Shaping a nanobody against the methionine sulfoxide reductase MsrB

The starting design is a nanobody of 117 residues that has no well-defined position on its target, the peptide methionine sulfoxide reductase MsrB. Every structure and binding outcome described here comes from computation, and none has been measured.

The target sequence is: MTKVKINQDLLKKLSKEQIDVCFYKGTEAPFTGKYLDNKEKGMYHCAVCGNPLFSSDTKFESGTGWPSFYDVVTKGNVKLLEDVGYGMHRTEVLCSNCEAHLGHVFNDGPIDKTGLRYCINSLALNFKKA

The starting nanobody is: QVQLQESGGGLVQAGGSLRLSCKASGIIFSILYMTWYRQAPGKERELVALITPEDDTRTVDSVKGRFTISRDNVQNTVYLEMNNLKPEDTAVYYCNAVEARLYPAYWGQGTQVTVSS

Structure prediction before any mutation:
């Protein structure tokens, strides 16, 4: 498990649930995230460090109960790691700046776009309206 | 193999009622998050109603008080009771299931609901 150094000011700003997701690889329950149904135009930033991660332009309804994006805003803003568990291979998505856990990426996204589905916890994101 | 089969759609006059059913097979039903989505022509697919494994429910504001989601874990079936139907409810309604937060969703084929004025 990758540990990110946590300073005290970050701990004061994050909820317990955000800490669990971003630093301990927790996953929010499906259909509970505040950005699941968000249709506003803007940018999704890393909740920990503010790194811009996903544009509303790439958000789509996947039916999975988590915010889903078919592309990152800039490929270097995320880091991808292999994650093996429960007899599955998954690709973990981390913020490249602070290594906060964001979620996973899958190859079952819109084929007329990137073919990718970034399945991201709302708790790992902070939305800035355009 | 997981299969979801919707039924109960059709043509109904405004103010009328329909009950949609979605039967699941090939999966442990009691642990699923079950949802209904709908898609009108030219529009994006939208969530309509959700029921959790714990039987907690949610409906979107546009159908609140008119639509009720429920489930029967013996029959492996989720239902959508639709009352006081309006022309704007016309859409293909899709059953959706999520087993675990790490797995893809499963989708039914859809059932057409048409509400005439």
């Amino acid at each position: 498990m990758t540990k990110v150094k946590i300073n005290q000011d970050l701990l004061k700003k994050l909820s317990k649930e955000q800490i669990d997701v971003c630093f301990y690889k927790g996953t929010e329950a499906p259909f509970t995230g505040k950005y699941l149904d968000n249709k506003e135009k803007g940018m999704y930033h890393c909740a920990v460090c503010g790194n811009p991660l996903f544009s509303s332009d790439t958000k789509f309804e996947s039916g999975t109960g988590w915010p889903s994006f078919y592309d990152v805003v800039t490929k270097g803003n995320v880091k991808l790691l292999e994650d093996v568990g429960y007899g599955m291979h998954r690709t973990e998505v981390l913020c490249s700046n602070c290594e906060a856990h964001l979620g996973h990426v899958f190859n079952d996204g819109p084929i007329d776009k990137t073919g990718l589905r970034y399945c991201i916890n709302s708790l790992a994101l902070n939305f800035k309206k355009a | 193999q997981v299969q979801l089969q919707e039924s109960g759609g059709g043509l109904v006059q405004a103010g009328g009622s329909l009950r949609l059913s979605c039967k699941a097979s090939g999966i442990i039903f009691s642990i699923l998050y079950m949802t209904w989505y709908r898609q009108a022509p030219g529009k994006e697919r939208e969530l309509v109603a959700l029921i959790t494994p714990e039987d907690d429910t949610r409906t979107v504001d546009s159908v609140k008080g008119r639509f009720t989601i429920s489930r029967d874990n013996v029959q492996n079936t989720v239902y959508l009771e639709m009352n006081n139907l309006k022309p704007e409810d016309t859409a293909v309604y899709y059953c959706n299931a999520v087993e675990a937060r790490l797995y893809p969703a499963y989708w039914g084929q859809g059932t057409q609901v048409t509400v005439s004025s």

Residues are numbered sequentially along each chain, without a standard antibody scheme. Each step makes one or more swaps in the binder and compares the result with the parent, the best design so far.

The first step pairs N96S with Y103F, both in CDR3, and in the predictions it appears to compromise binding. Each swap removes a polar group, an amide at 96 and a hydroxyl at 103. Neither design settles into a dependable pose, so contacts cannot explain the loss, and the starting design remains the parent.

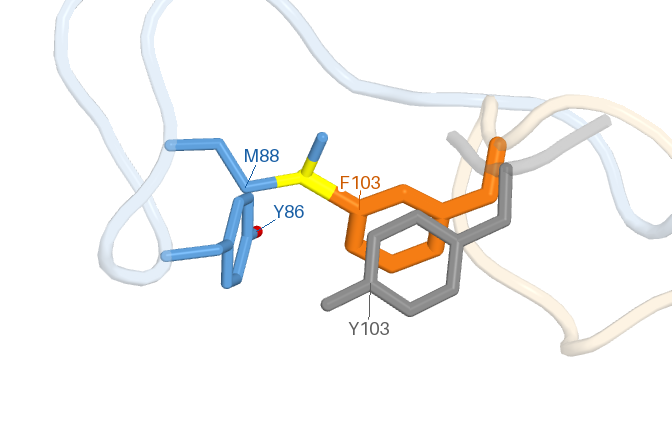
Y103F is shown with target Y86 and M88, with the old side chain in gray, the new one in orange and the target's residues in blue. Only one of the repeated predictions is pictured each time, with dashes for its possible hydrogen bonds; only those that persist from model to model count as bonds in the text.

The thing to know about P104L, in CDR3, is that it greatly strengthens the predicted interaction. The nanobody now has a defined pose, although the leucine itself only grazes target T64, D108 and R117. Such light contact suggests that the benefit comes from removing proline, whose ring restricts the backbone and may keep the loop from fitting. This variant becomes the parent.

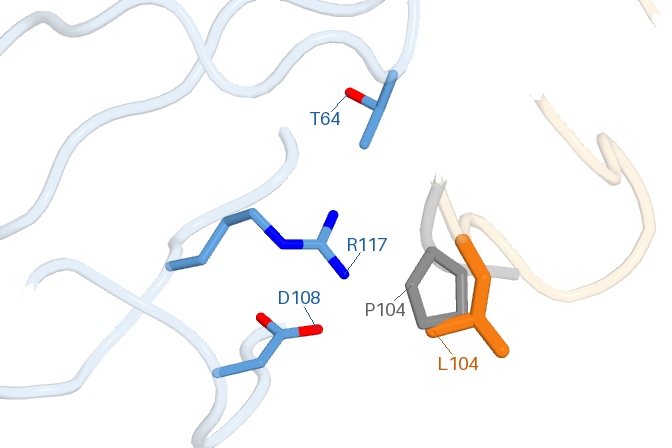
P104L is shown with target T64, D108 and R117.

Y33L, in CDR1, produces far looser predicted binding than the parent. The tyrosine rests against target P30 and F31, and with leucine the pose is no longer reliable. An aromatic ring offers a broad face to proline and phenylalanine rings, which a shorter, branched side chain probably cannot match. The parent keeps Y33.

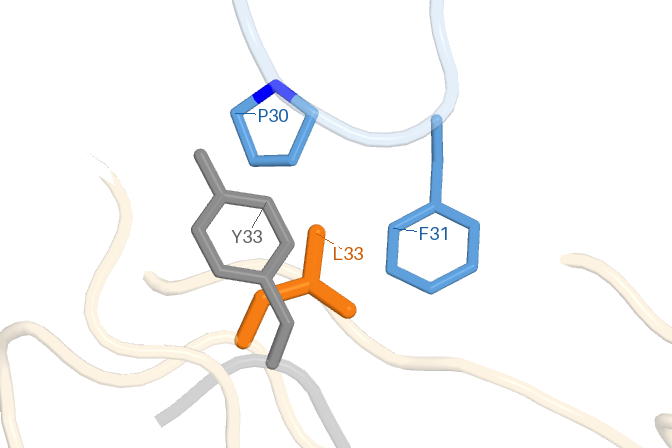
Y33L is shown with target P30 and F31.

The predicted outcome for Y33F with N96Y, against the parent, is a large loss. Binder Y33 had been lying on target P30 and F31, and binder N96 on target G63, but the variant has no clear pose. Phenylalanine keeps the ring at 33 and drops the hydroxyl, while tyrosine adds much bulk at 96. Either could be responsible, and neither is kept.

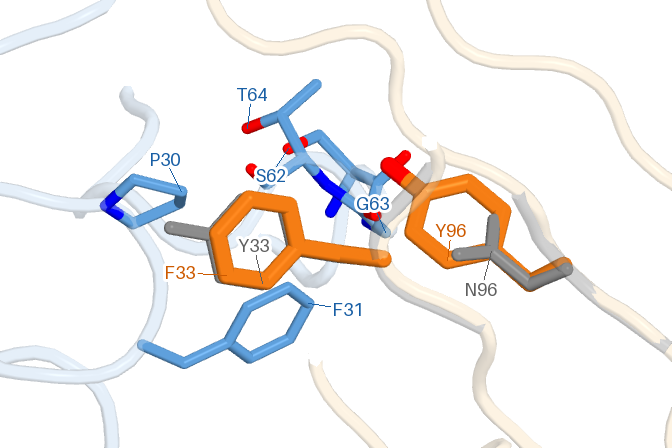
N96Y and Y33F are shown with target P30, F31, S62, G63 and T64, with the variant laid onto the earlier design's pose.

In the modelling, L104K appears to boost binding. Leucine brushed target T64, D108 and R117, whereas lysine brushes only T64, so direct contacts do not account for the gain. A flexible, charged side chain may simply suit the rim of the interface better than a greasy one. K104 is carried forward in the new parent.

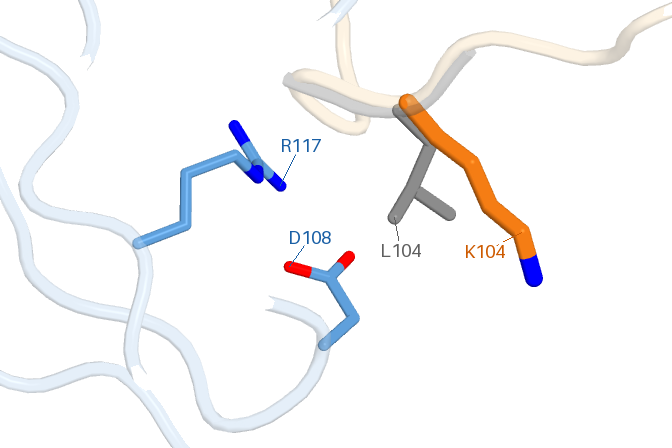
L104K is shown with target D108 and R117.

Taken together, R58L in CDR2 and Y103N in CDR3 weaken the predicted interaction. Binder R58 touched target F31 lightly, and leucine makes no lasting contact. Binder Y103 hydrogen-bonded to target T27 and lay against T27, W66, H104, F106 and C119, with its backbone bonded to R117. Asparagine keeps the backbone bond and the contacts with W66, F106 and C119, but gives up T27 and H104 while gaining a hydrogen bond to target R90. The loss cannot be assigned to either swap alone, and the parent stays.

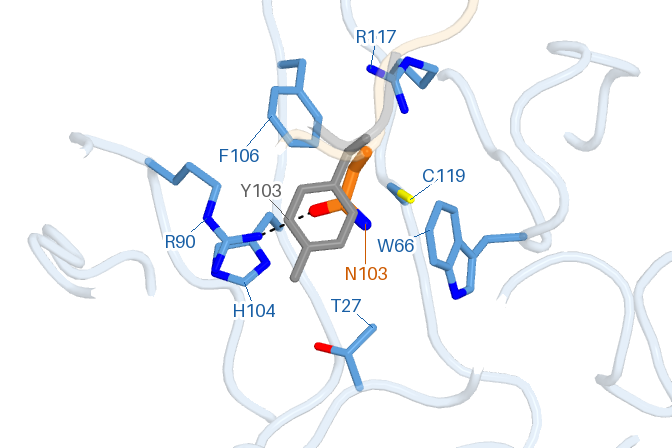
Y103N is shown with target T27, W66, R90, H104, F106, R117 and C119.

Y33T with R58G, compared with the parent, gives much looser predicted binding. Both original side chains meet target F31, with Y33 also covering P30, and the variant has no settled pose. Shrinking both plausibly leaves this hydrophobic patch uncovered, though their separate effects are unknown. The pair is dropped.

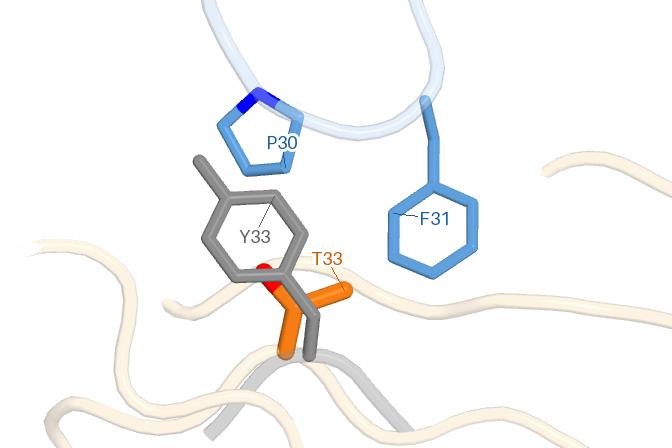
Y33T is shown with target P30 and F31.

The predicted outcome for Y103R is about a wash. Arginine loses the tyrosine's contacts with target T27 and H104 and adds a hydrogen bond to target N121. It still lies against W66, F106 and C119 and keeps the backbone bond to R117. This pocket apparently does not require an aromatic ring, since a long side chain with a polar tip serves about as well. The parent retains Y103.

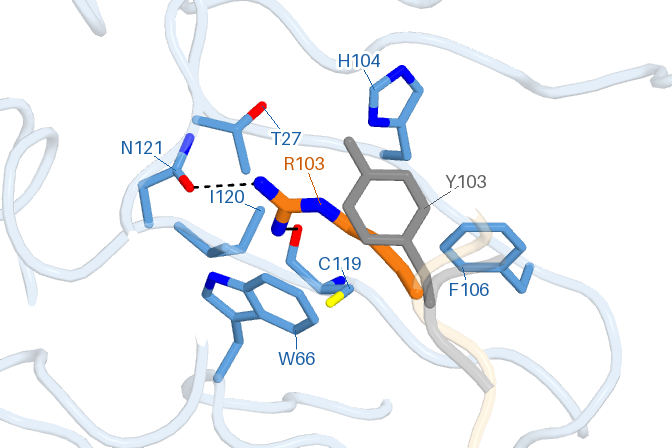
Y103R is shown with target T27, W66, H104, F106, C119, I120 and N121.

According to the predictions, N96F appears to compromise binding severely. In the current parent, the asparagine sits against target G63 and hydrogen-bonds to its backbone. With phenylalanine, no dependable pose remains. Glycine lets a partner come right up to the main chain, where a large ring probably has too little room and cannot replace the bond. The same crowding could explain the earlier result with N96Y. N96 stays.

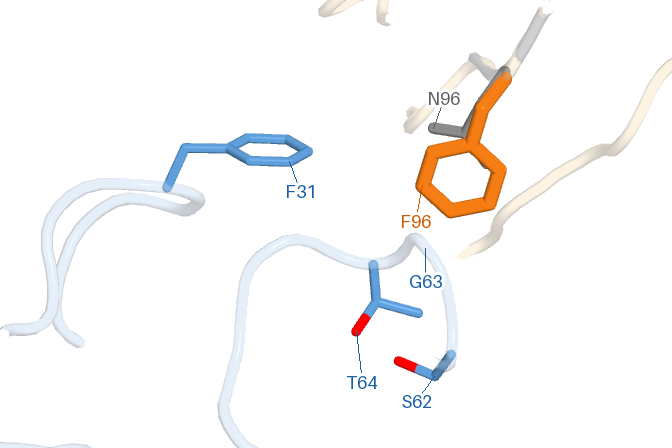
N96F is shown with target F31, S62, G63 and T64, with the variant laid onto the earlier design's pose.

The thing to know about Y33W with A100G is that the pair sharply weakens the predicted interaction. Tryptophan still lies on target P30 and F31. In CDR3, however, the alanine's snug contact with P30 gives way to a glycine that only skims P30 and W66. Nearby, binder V98 gains contact with P30, while binder R101 meets target A29 and hydrogen-bonds to the backbone of T27. These additions do not rescue the design. The larger ring may shift the fit, or glycine may loosen the loop, and neither swap is kept.

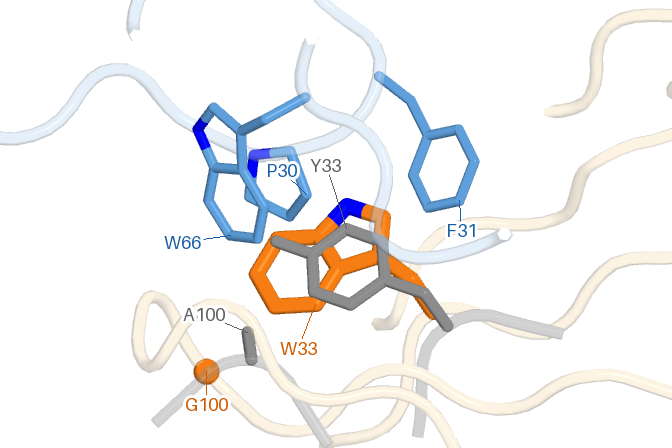
Y33W and A100G are shown with target P30, F31 and W66.

V98T, in CDR3, produces far looser predicted binding than the parent. Threonine is nearly the same shape as valine and keeps its contacts with target F31 and T64. Its hydroxyl adds a hydrogen bond to the backbone of target G63, but binder N96 loses its own bond to that backbone. The likely lesson is that one bond has merely displaced another, at the cost of putting a polar group beside a phenylalanine ring. The parent keeps V98.

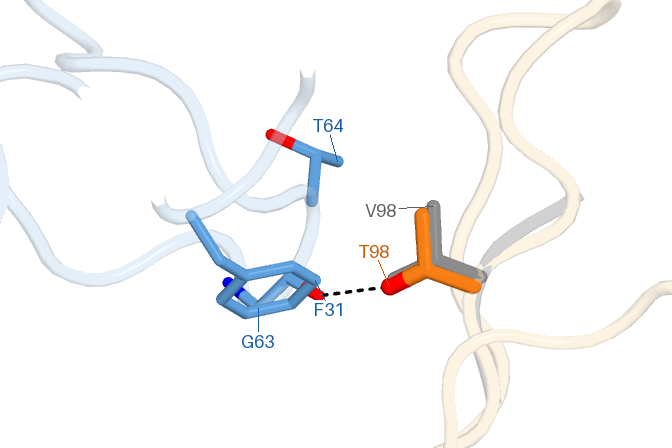
V98T is shown with target F31, G63 and T64.

For A100E, the predicted outcome is roughly even with the parent. Glutamate keeps the alanine's contact with target P30 and also reaches W66, but it forms no hydrogen bond or salt bridge. There seems to be room for a flexible side chain here, with little to reward its charge. A100 remains.

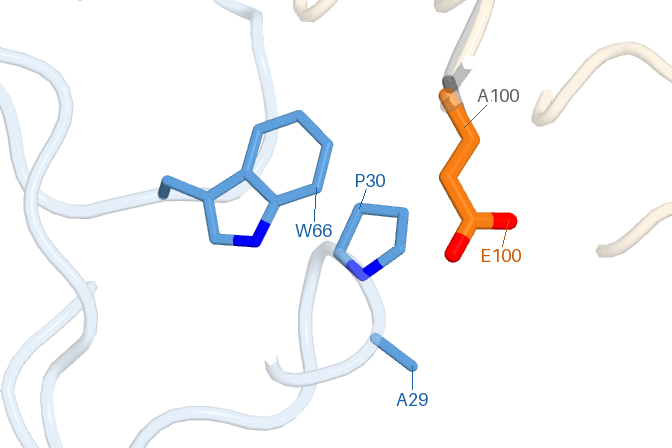
A100E is shown with target A29, P30 and W66.

In the modelling, Y33K with V98Y appears to compromise binding heavily. The original residues cover target P30, F31 and T64 between them, and the variant has no well-defined pose. A charge on the hydrophobic patch and a bulky ring in the valine's place are both plausible causes. The parent is unchanged.

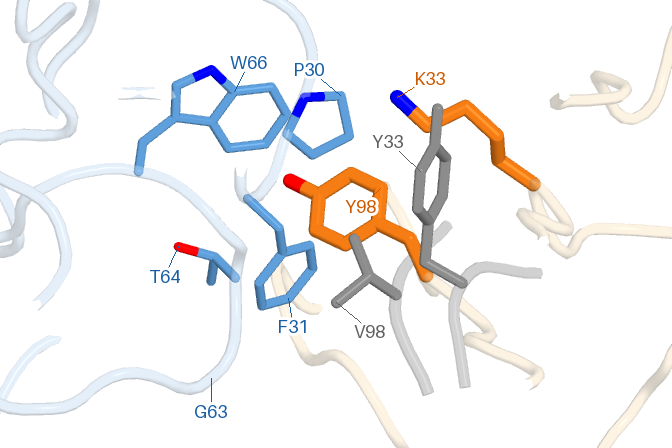
V98Y and Y33K are shown with target P30, F31, G63, T64 and W66.

Taken together, D55G in CDR2 and Y103Q in CDR3 strengthen the predicted interaction. Position 55 has no persistent contact with the target before or after. At 103, glutamine gives up the tyrosine's hold on target T27 but hydrogen-bonds to both R90 and H104 of the target, keeping the contacts with W66, F106 and C119 and the backbone bond to R117. It is one carbon longer than asparagine, which bonded to R90 but missed H104. That makes glutamine an appealing explanation, but D55G could also help by changing the loop's shape or charge. Both swaps enter the new parent.

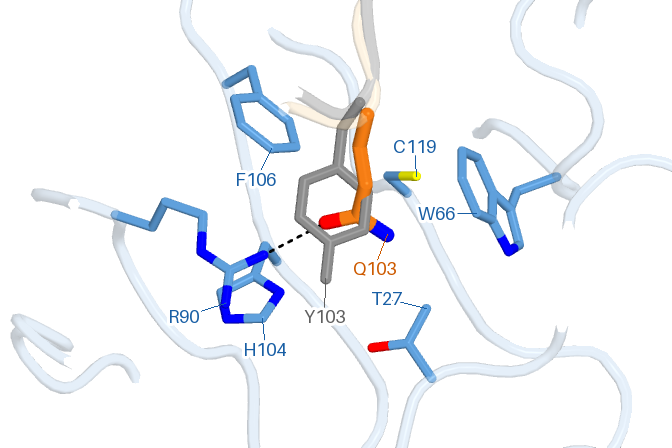
Y103Q is shown with target T27, W66, R90, H104, F106 and C119.

A100I, compared with the parent, gives looser predicted binding. Isoleucine keeps the contact with target P30 and adds W66, just as glutamate did without a penalty. The contacts therefore do not explain the difference, though branching close to the backbone may be awkward in this loop. The alanine stays.

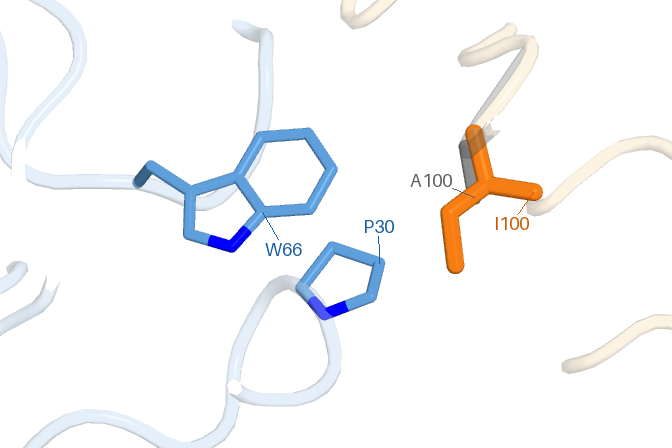
A100I is shown with target P30 and W66.

The best design overall carries D55G, Y103Q and P104K, the last reached by way of leucine. It has a well-defined modelled interface and is predicted to bind far better than the start.

Its sequence is: QVQLQESGGGLVQAGGSLRLSCKASGIIFSILYMTWYRQAPGKERELVALITPEGDTRTVDSVKGRFTISRDNVQNTVYLEMNNLKPEDTAVYYCNAVEARLQKAYWGQGTQVTVSS

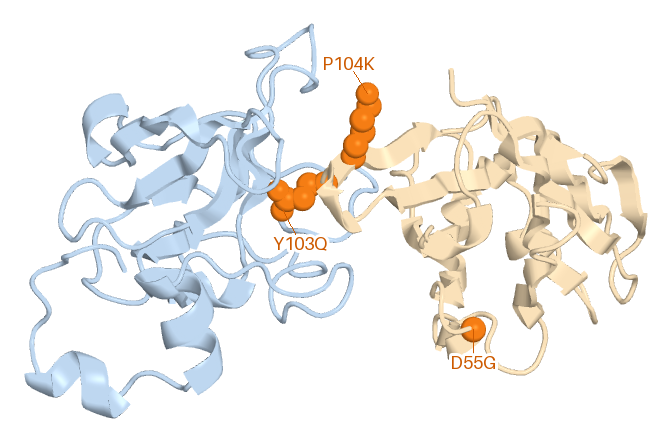
The whole final complex is shown with the target in pale blue, the binder in pale orange and the side chains that differ from the start as orange spheres.

Against this target, the predictions favor a binder that covers three areas. The first is the hydrophobic patch of target P30 and F31, met by binder Y33, T35, L50, V98 and A100, with R58 also hydrogen-bonding to the backbone of F31. Keep tyrosine at 33, since every variant replacing it fares much worse, although only leucine is tested alone. Position 98 favors a compact nonpolar side chain over a polar one of similar shape. Position 100 suits alanine and tolerates glutamate, but disfavors isoleucine.

The second area is the target loop from E61 to T64. Binder Y37 hydrogen-bonds to E61, N96 bonds to the backbone of G63, and A105 and W107 lie against that glycine. The predictions favor a small amide at 96, without aromatic bulk there or a competing hydroxyl at 98.

The third is the pocket lined by target W66, F106 and C119, with binder L102 resting on target M88 alongside. Here the predictions favor a residue at 103 that reaches along the pocket wall and ends in a polar group, with its backbone bonded to target R117. Tyrosine and arginine do about equally well, and the best design uses glutamine, together with G55. Next door at binder position 104, the predictions favor lysine over leucine, and proline is the residue to avoid.